Side-chain changes in an antibody against GroES

The target is co-chaperonin GroES from the Patescibacteria group, possibly a single domain, and its residues carry no prefix: MAKKPNIEPLGENVLIEPAKSNSKTASGIVLPDTSEEKPQEGVVIAVGMDKKIKVKAGQKVIYSKYSGNEIKIGEAEYLLVKNEDILAIVK

The starting antibody Fv has heavy (H:) and light (L:) chains, each numbered sequentially: VH: QVQLVQSGAEVKKPGASVKVSCKASGYDFRYSYLHWVRQAPGQGLEWMGWIIPGADYTNYAQKFQGRVTMTRDTSISTAYMELSRLRSDDTAVYYCARAKTKENSLNYYGLAYWGQGTLVTVSS VL: DIQMTQSPSSLSASVGDRVTITCRASQSVDDDLNWYQQKPGKAPKLLIYAASNLQSGVPSRFSGSGSGTDFTLTISSLQPEDFATYYCQQDDYYPLTFGQGTKVEIK

Structure prediction before any mutation:
């Protein structure tokens, strides 16, 4: 059973649910494949209060995998990443 | 005001498919969960799944996995729920509903906004 | 799936009575428990969210309590317009699940 995340990020942090698909991004963007560390696609679940954050909850984003702190909730994994490591919004 | 307006009642035969629409207004349709919940006549409520319209990201109850498809057209703020291989026990009122959320979060507390419901009758 | 069991399945009460409906989850759902009112032919209406928080526009005679597995909806002084079916619902785990409902009838 997947547990709903109930986490409020602080500061410049952004909570992301990683996408499970590892084919091309939903928009068809093909990102460089470097050292098994592909840029990741995910959905923004919540954002901190820092005004530098320009992404919104509900947006699909591309982010840097190495910058995040993994959070496990039951069987599900989420990431808490800093705003600076969010690379793009997928439209 | 948040408003969810659903398509009209449908009568279907077993084995057919149905596609119910839900037109949203009064909030940013793209960036919140939209849920689908059904209720068989004289029965309780059953959650079917949700979609995040802007991200085109879905979560289906396992019971409906393989028969349900939730989609949207963001240009007209309309969500769709399609249920295939209909059976007589799929006869129900189908609701779309939106959760109460915080401004900076998809975290939510209850389904605060509901469509008027769409009766789907599956009969021979 | 988390089973939500309501008690009683139905009840009859007089205007002015204190009404208590209980809801038990098959495992802890923390405080992620909502209550809805539904009248015949209408969509459900959210009354209480996160176990004890009163939804905007809902009369203060409604209150919720509990956490973990055991939850209670209380109507402190039943009114004629409270004739309805009441559902609890957990939203801590997927799939979201509802109790079977409690029908409240006015004597």
């Amino acid at each position: 059973m997947a547990k709903k995340p109930n986490i409020e990020p602080l500061g410049e942090n952004v909570l992301i649910e990683p996408a499970k698909s590892n084919s091309k991004t939903a928009s068809g963007i093909v990102l460089p494949d470097t050292s098994e560390e592909k840029p990741q696609e995910g959905v923004v679940i919540a954002v901190g209060m820092d005004k530098k954050i320009k992404v919104k909850a509900g947006q699909k984003v591309i982010y840097s995998k190495y910058s995040g702190n993994e959070i496990k909730i039951g069987e599900a994994e989420y990431l808490l990443v800093k705003n600076e490591d969010i690379l793009a919004i997928v439209k | 005001q948040v408003q969810l307006v659903q398509s009209g009642a449908e009568v279907k035969k077993p084995g057919a498919s149905v596609k119910v629409s839900c037109k949203a207004s009064g909030y940013d349709f793209r960036y919140s969960y939209l849920h689908w919940v059904r209720q068989a006549p004289g029965q309780g409520l059953e959650w079917m799944g949700w979609i995040i319209p802007g991200a085109d990201y879905t979560n289906y109850a396992q019971k409906f996995q393989g028969r349900v498809t939730m989609t949207r057209d963001t240009s007209i703020s309309t969500a769709y729920m399609e249920l295939s291989r209909l059976r007589s026990d799929d006869t129900a009122v189908y609701y779309c509903a939106r959760a109460k959320t915080k401004e900076n979060s998809l975290n939510y507390y209850g389904l605060a906004y509901w469509g008027q419901g769409t009766l789907v009758t599956v009969s021979s | 799936d988390i089973q939500m069991t309501q008690s009683p399945s139905s009840l009859s009460a007089s205007v002015g009575d204190r009404v208590t409906i209980t809801c038990r989850a098959s495992q802890s759902v923390d405080d992620d428990l909502n209550w809805y009112q539904q009248k015949p032919g209408k969509a459900p209406k959210l009354l209480i969210y996160a176990a004890s928080n009163l939804q905007s526009g809902v009369p203060s005679r409604f209150s919720g309590s509990g956490s973990g597995t055991d939850f209670t909806l209380t109507i402190s002084s039943l009114q004629p317009e409270d004739f309805a079916t009441y559902y609890c619902q957990q939203d801590d785990y997927y799939p979201l699940t509802f109790g079977q409902g409690t029908k409240v009838e006015i004597k």

All structures and effects here come from computation, not from experiment.

Problem: Should we expect H:Asn107Ile to boost binding?

Solution: No, expect essentially no change. In CDR-H3, asparagine only grazes the target's Pro5, Asn6, Ile7 and Ile45. Isoleucine rests against Pro5, Asn6 and Ile45, but the closer fit brings no clear benefit. The starting design remains the incumbent.

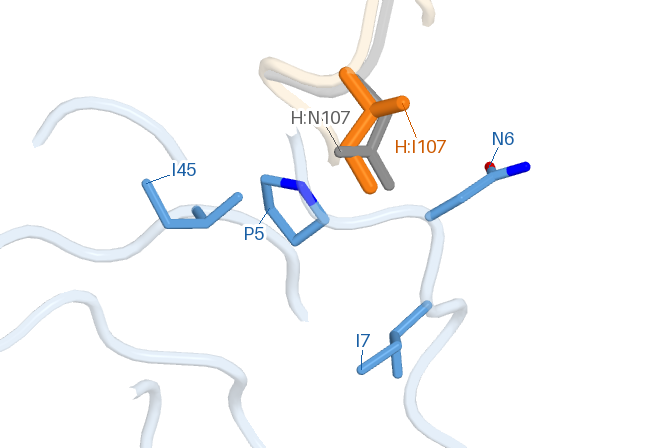
H:Asn107Ile beside Pro5, Asn6, Ile7 and Ile45, with the old side chain gray, the new one orange and the target blue. In every panel, a dashed line is a polar contact in that particular model; a bond that most other predictions lack is treated as absent in the text.

Problem: How would you describe the impact of H:Ile52Phe on binding?

Solution: Strongly negative, most likely. This CDR-H2 isoleucine lies against Gly58, and the mutant cannot be placed reliably on the target. Glycine exposes the target's backbone, perhaps leaving too little clearance for a rigid ring. Isoleucine stays.

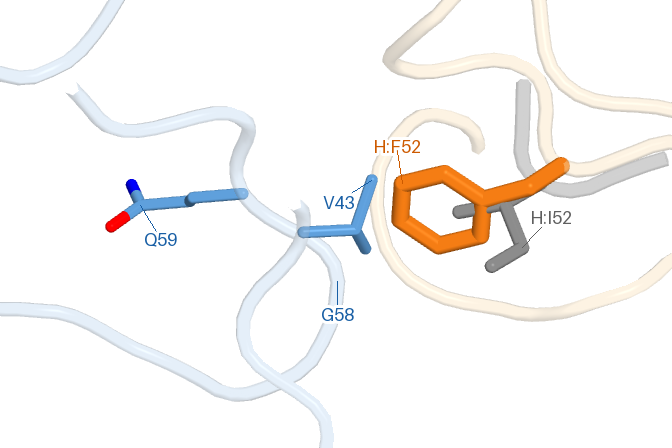
H:Ile52Phe near Val43, Gly58 and Gln59.

Problem: Tighter or looser binding after L:Asp91Tyr with L:Tyr93Leu?

Solution: Looser, by prediction. In CDR-L3, the aspartate makes a salt bridge and a backbone hydrogen bond to Lys4, while the tyrosine covers Met1 and Lys3. The mutant's binding position is uncertain. Losing the charge pair is a plausible cause, but the changes cannot be judged separately. Neither is kept.

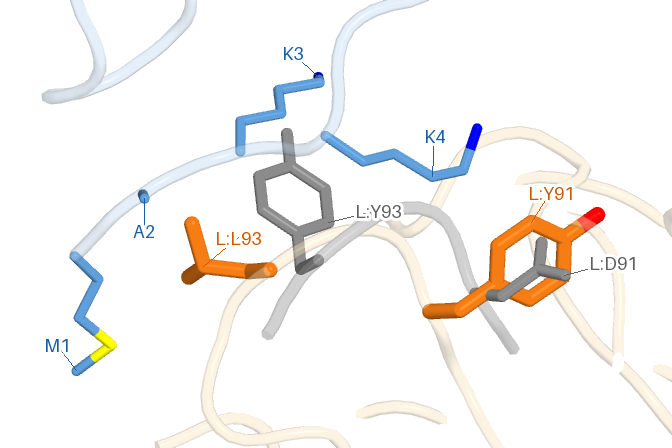
L:Asp91Tyr and L:Tyr93Leu beside Met1, Ala2, Lys3 and Lys4.

Problem: Can you tell me whether H:Leu106Phe makes this a weaker binder?

Solution: Yes, much weaker, as modelled. This CDR-H3 leucine hydrogen-bonds backbone to backbone with Ile45 and nestles against Ile45, Ala57 and Gly58. Phenylalanine yields no dependable complex, suggesting that the spot needs a particular shape as well as hydrophobicity. Leucine stays.

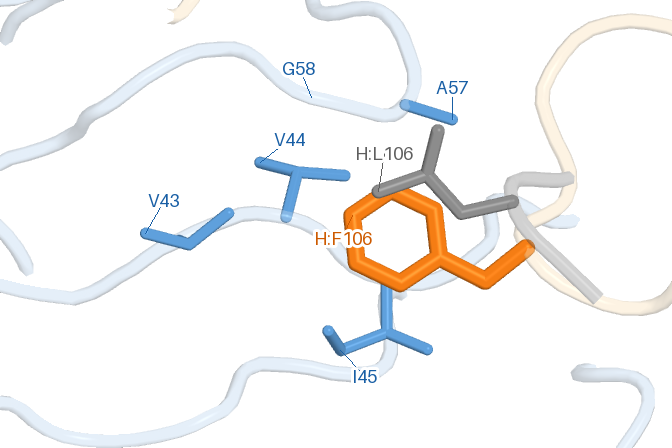
H:Leu106Phe among Val43, Ile45, Ala57 and Gly58.

Problem: What is your verdict on H:Asn104Met: tighter, looser or the same?

Solution: Predicted looser. Asparagine, also in CDR-H3, leans on Val47 and shares a main-chain hydrogen bond with it. Methionine preserves this and reaches Met49 too, so the contacts do not explain the decline. The incumbent stands.

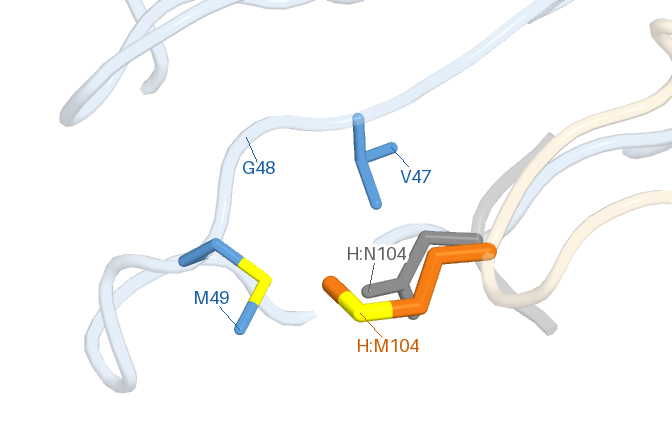
H:Asn104Met beside Val47, Gly48 and Met49.

Problem: Should we expect H:Asn104Val to boost binding?

Solution: No, expect a steep decline. Where asparagine pairs with the backbone of Val47, valine leaves the whole arrangement in doubt. With both hydrophobic replacements faring worse, the loop may depend on asparagine's polarity or backbone flexibility. Asparagine stays.

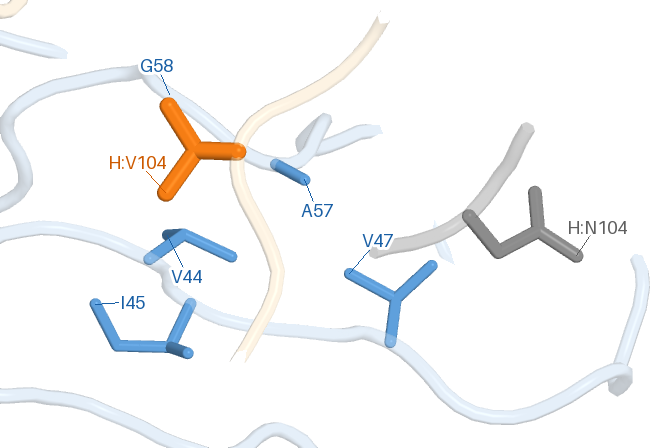
H:Asn104Val laid onto the incumbent's pose, near Ile45, Val47 and Ala57.

Problem: How would you describe the impact of H:Ile52Leu?

Solution: Positive, most likely. Leucine keeps the contact with Gly58 and adds Val43. It has isoleucine's volume but branches farther from the backbone, which may let it fit this strand surface without phenylalanine's bulk. This mutant becomes the incumbent.

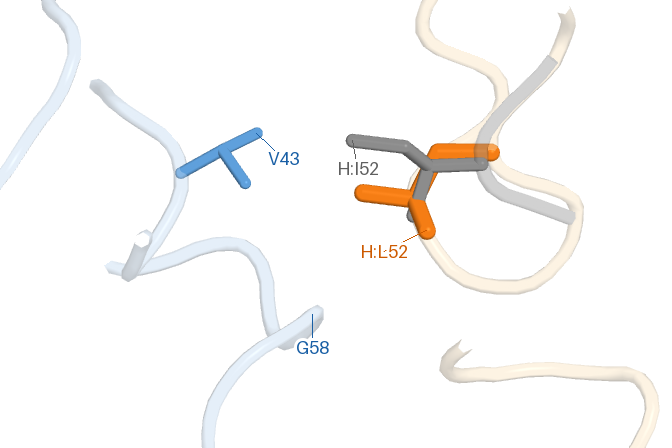
H:Ile52Leu beside Val43 and Gly58.

Problem: Tighter or looser after L:Asp30Asn with L:Tyr93Gly?

Solution: Looser, the prediction says. The CDR-L1 aspartate forms a salt bridge with Lys3, whereas neutral asparagine finds no lasting partner. Glycine gives up tyrosine's cover of Met1 and Lys3, merely brushing Ala2 and Lys3. Either loss could loosen the hold on the target's N-terminus, and both changes are dropped.

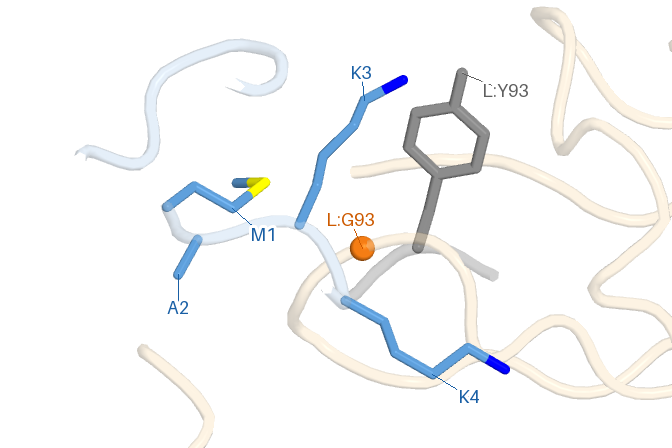
L:Tyr93Gly beside Met1, Ala2, Lys3 and Lys4.

Problem: Might H:Tyr108Glu make this a weaker binder?

Solution: Not weaker; predicted stronger, in fact. The CDR-H3 tyrosine simply lies against Lys4, while glutamate forms a salt bridge with it, presumably a better match for the positive charge. Nearby, L:Asp91 loses its own bridge to Lys4, L:Tyr94 shifts its packing from Ala2 to Lys4, and L:Tyr93 picks up Ala2. This mutant takes over as incumbent.

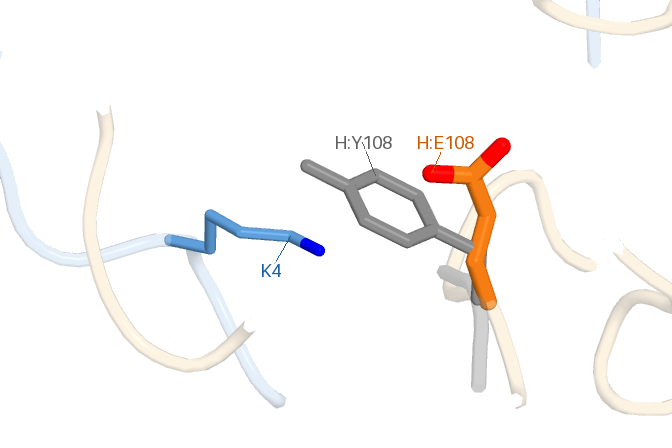
H:Tyr108Glu beside Lys4.

Problem: Your verdict on H:Lys102Pro: tighter, looser or the same?

Solution: Predicted far looser. This CDR-H3 lysine hydrogen-bonds to Asn6 in the incumbent and paired with Glu8 at the start. The mutant has no well-defined placement. Proline can offer neither interaction and may also distort the loop, so lysine stays.

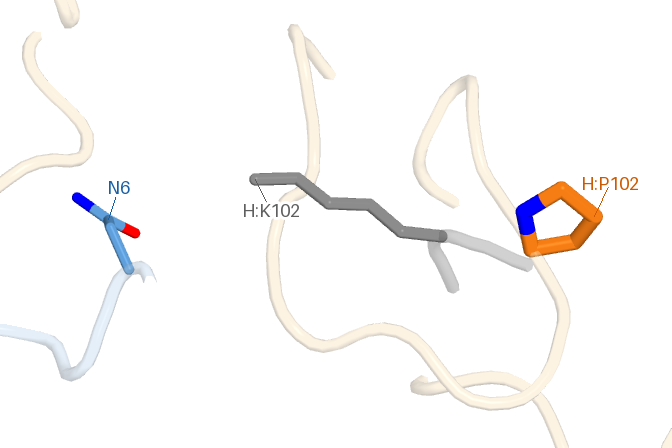
H:Lys102Pro beside Asn6.

Problem: Should we expect H:Leu106Ala with H:Asn107Phe to boost binding?

Solution: No, expect a large decline. Alanine removes most of the side chain that meets Ile45, Ala57 and Gly58, while phenylalanine puts a ring where asparagine skims Pro5, Asn6, Ile7 and Ile45. No convincing complex emerges. A cavity, crowding or both could be responsible, and neither change survives.

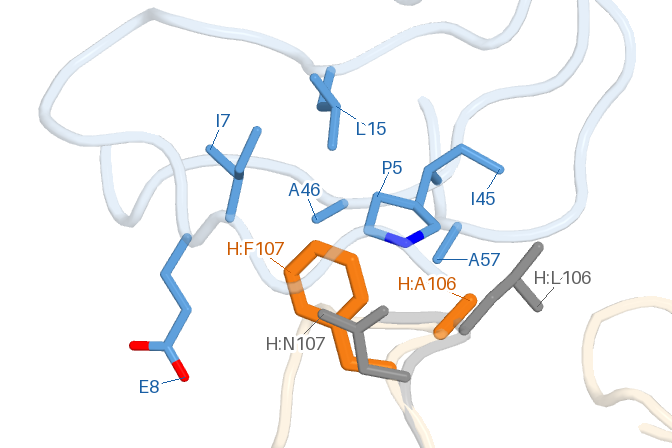
H:Leu106Ala and H:Asn107Phe near Pro5, Ile7, Ile45 and Ala57.

Problem: How would you describe the impact of H:Leu106Pro?

Solution: Very negative, most likely. The mutant's position on the target is unresolved. Proline lacks both leucine's reach and a backbone NH, so it probably compromises the packing and the main-chain pairing with Ile45. Leucine stays.

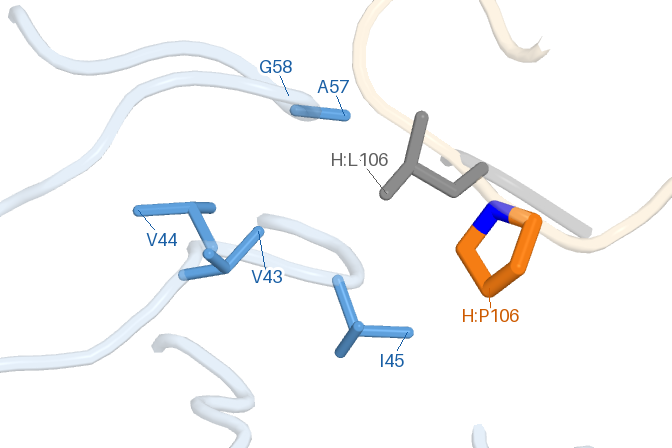
H:Leu106Pro laid onto the incumbent's pose, near Ile45, Ala57 and Gly58.

Problem: Tighter or looser after H:Tyr57Leu?

Solution: Neither, really, in the prediction. The CDR-H2 tyrosine rests on Val43 and Lys60, and leucine retains only Val43. A hydrophobic contact with that valine appears sufficient here. The incumbent keeps its tyrosine.

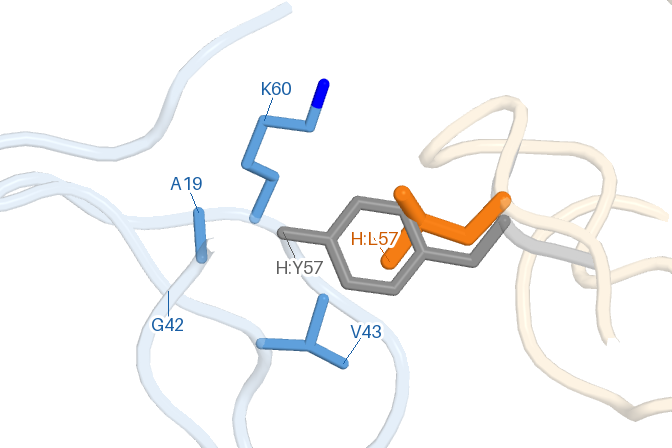
H:Tyr57Leu near Ala19, Val43 and Lys60.

Problem: Would H:Leu106Tyr make this a weaker binder?

Solution: Yes, it is predicted to be far weaker. Leucine's fit against Ile45, Ala57 and Gly58 again gives way to an unreliable complex. Tyrosine fares like phenylalanine, suggesting that this spot poorly accommodates an aromatic ring. The change is discarded.

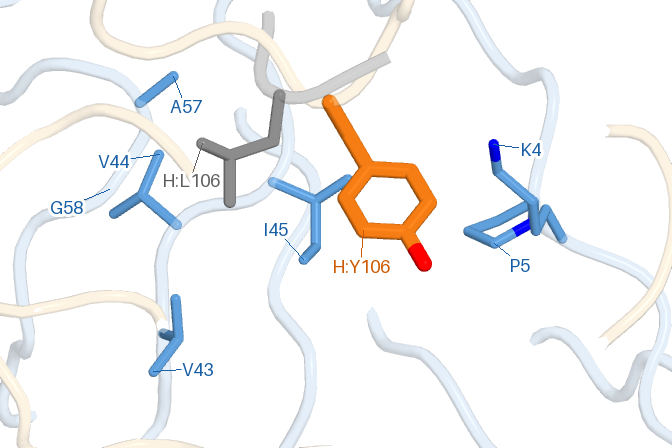
H:Leu106Tyr laid onto the incumbent's pose, near Val43, Ile45, Ala57 and Gly58.

Problem: And the verdict on H:Leu52Ile: tighter, looser or the same?

Solution: Looser, as computed. In this background both residues pack only against Gly58, so the contacts do not show why. Still, the reversal agrees with the earlier preference for leucine, which stays.

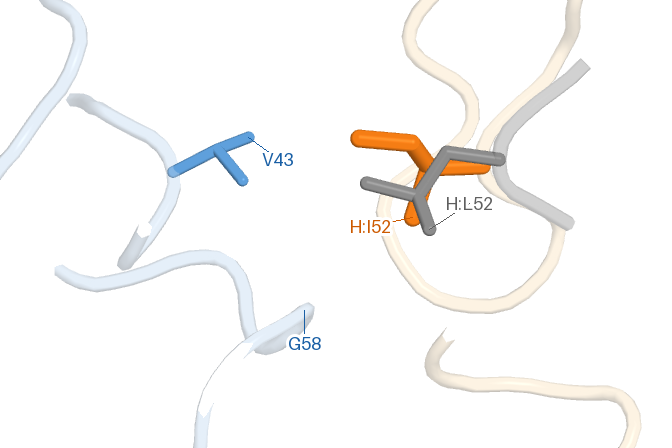
H:Leu52Ile beside Val43 and Gly58.

Problem: Should we expect H:Lys100Arg with H:Asn107Ile to boost binding?

Solution: Yes, a boost is likely. Neither lysine nor arginine at H:100 in CDR-H3 holds a steady contact, while isoleucine turns asparagine's glancing touches into packing against Lys4 and Ile45. L:Asp32 now packs and forms a salt bridge with Lys4, and H:Glu108 gains a backbone hydrogen bond to it. L:Tyr93 lets go of Ala2, and L:Tyr94 of Lys4. Isoleucine alone made no clear difference in the starting design, so neither change can claim the credit. Both enter the new incumbent.

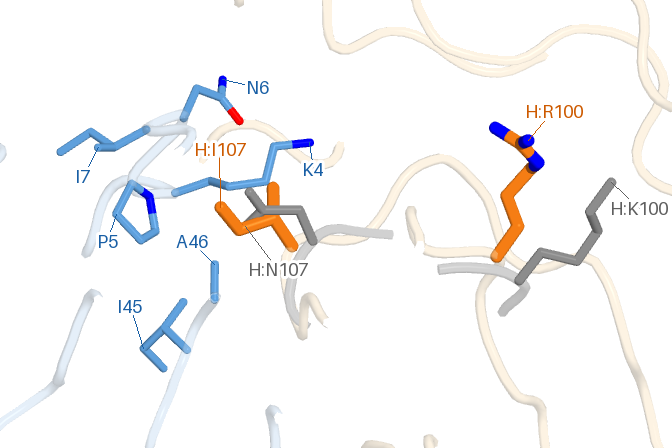
H:Lys100Arg and H:Asn107Ile with Lys4, Pro5, Asn6 and Ile45.

Problem: How would you describe the impact of H:Tyr109Leu with L:Asp31Asn?

Solution: Negligible, most likely. The CDR-H3 tyrosine only skirts Lys4 and Asn6, and leucine makes no stable contact. Neither residue at L:31 in CDR-L1 engages the target. Elsewhere, H:Ser105 gains Ala46, H:Ile107 trades Ile45 for Asn6, and H:Lys102 loses a salt bridge with Glu8. These shifts may cancel, and the incumbent stands.

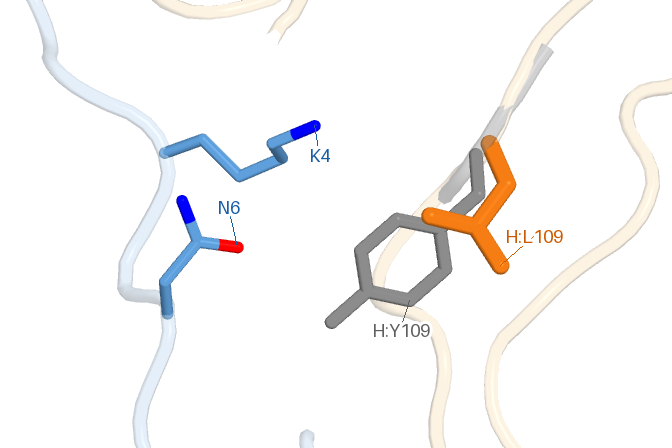
H:Tyr109Leu beside Lys4 and Asn6.

The best design overall carries H:Ile52Leu, H:Lys100Arg, H:Asn107Ile and H:Tyr108Glu, and is confidently modelled and predicted to bind far better than the start: VH: QVQLVQSGAEVKKPGASVKVSCKASGYDFRYSYLHWVRQAPGQGLEWMGWILPGADYTNYAQKFQGRVTMTRDTSISTAYMELSRLRSDDTAVYYCARARTKENSLIEYGLAYWGQGTLVTVSS VL: DIQMTQSPSSLSASVGDRVTITCRASQSVDDDLNWYQQKPGKAPKLLIYAASNLQSGVPSRFSGSGSGTDFTLTISSLQPEDFATYYCQQDDYYPLTFGQGTKVEIK

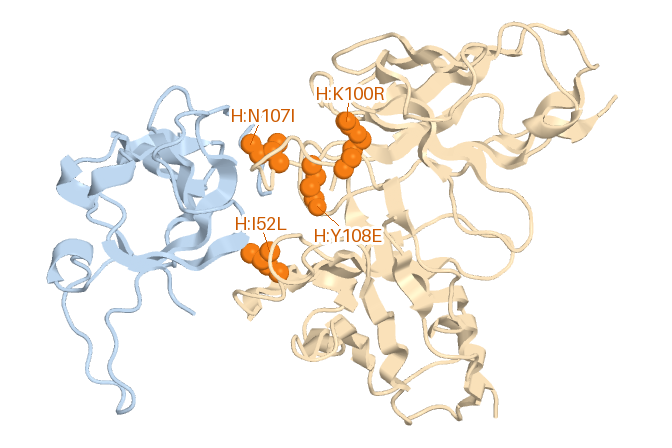
The final complex, with the target pale blue, the binder pale orange and the changed side chains as orange spheres.

What, then, does this target want? Along its strands, the predictions favor main-chain pairing and closely fitted side chains: H:Asn104 on Val47, H:Leu106 on Ile45, Ala57 and Gly58, and H:Leu52 on Val43 and Gly58. H:57 accepts tyrosine or leucine, and H:Ile107 is favored in the company of H:Arg100.

Around the lysine-rich N-terminus, they favor acids: L:Asp30 and L:Asp92 for Lys3, and L:Asp32, L:Asp91 and H:Glu108 near Lys4, although the glutamate ends up with a backbone hydrogen bond rather than a salt bridge. L:Tyr93 covers Met1 and Lys3, L:Tyr94 pairs with the backbone of Ala2, and H:Lys102 supplies a positive charge for Glu8.

The predictions argue against rings at H:52 or H:106, proline at H:102 or H:106, methionine or valine at H:104, and giving up a light-chain acid facing Lys3 or Lys4 together with L:Tyr93.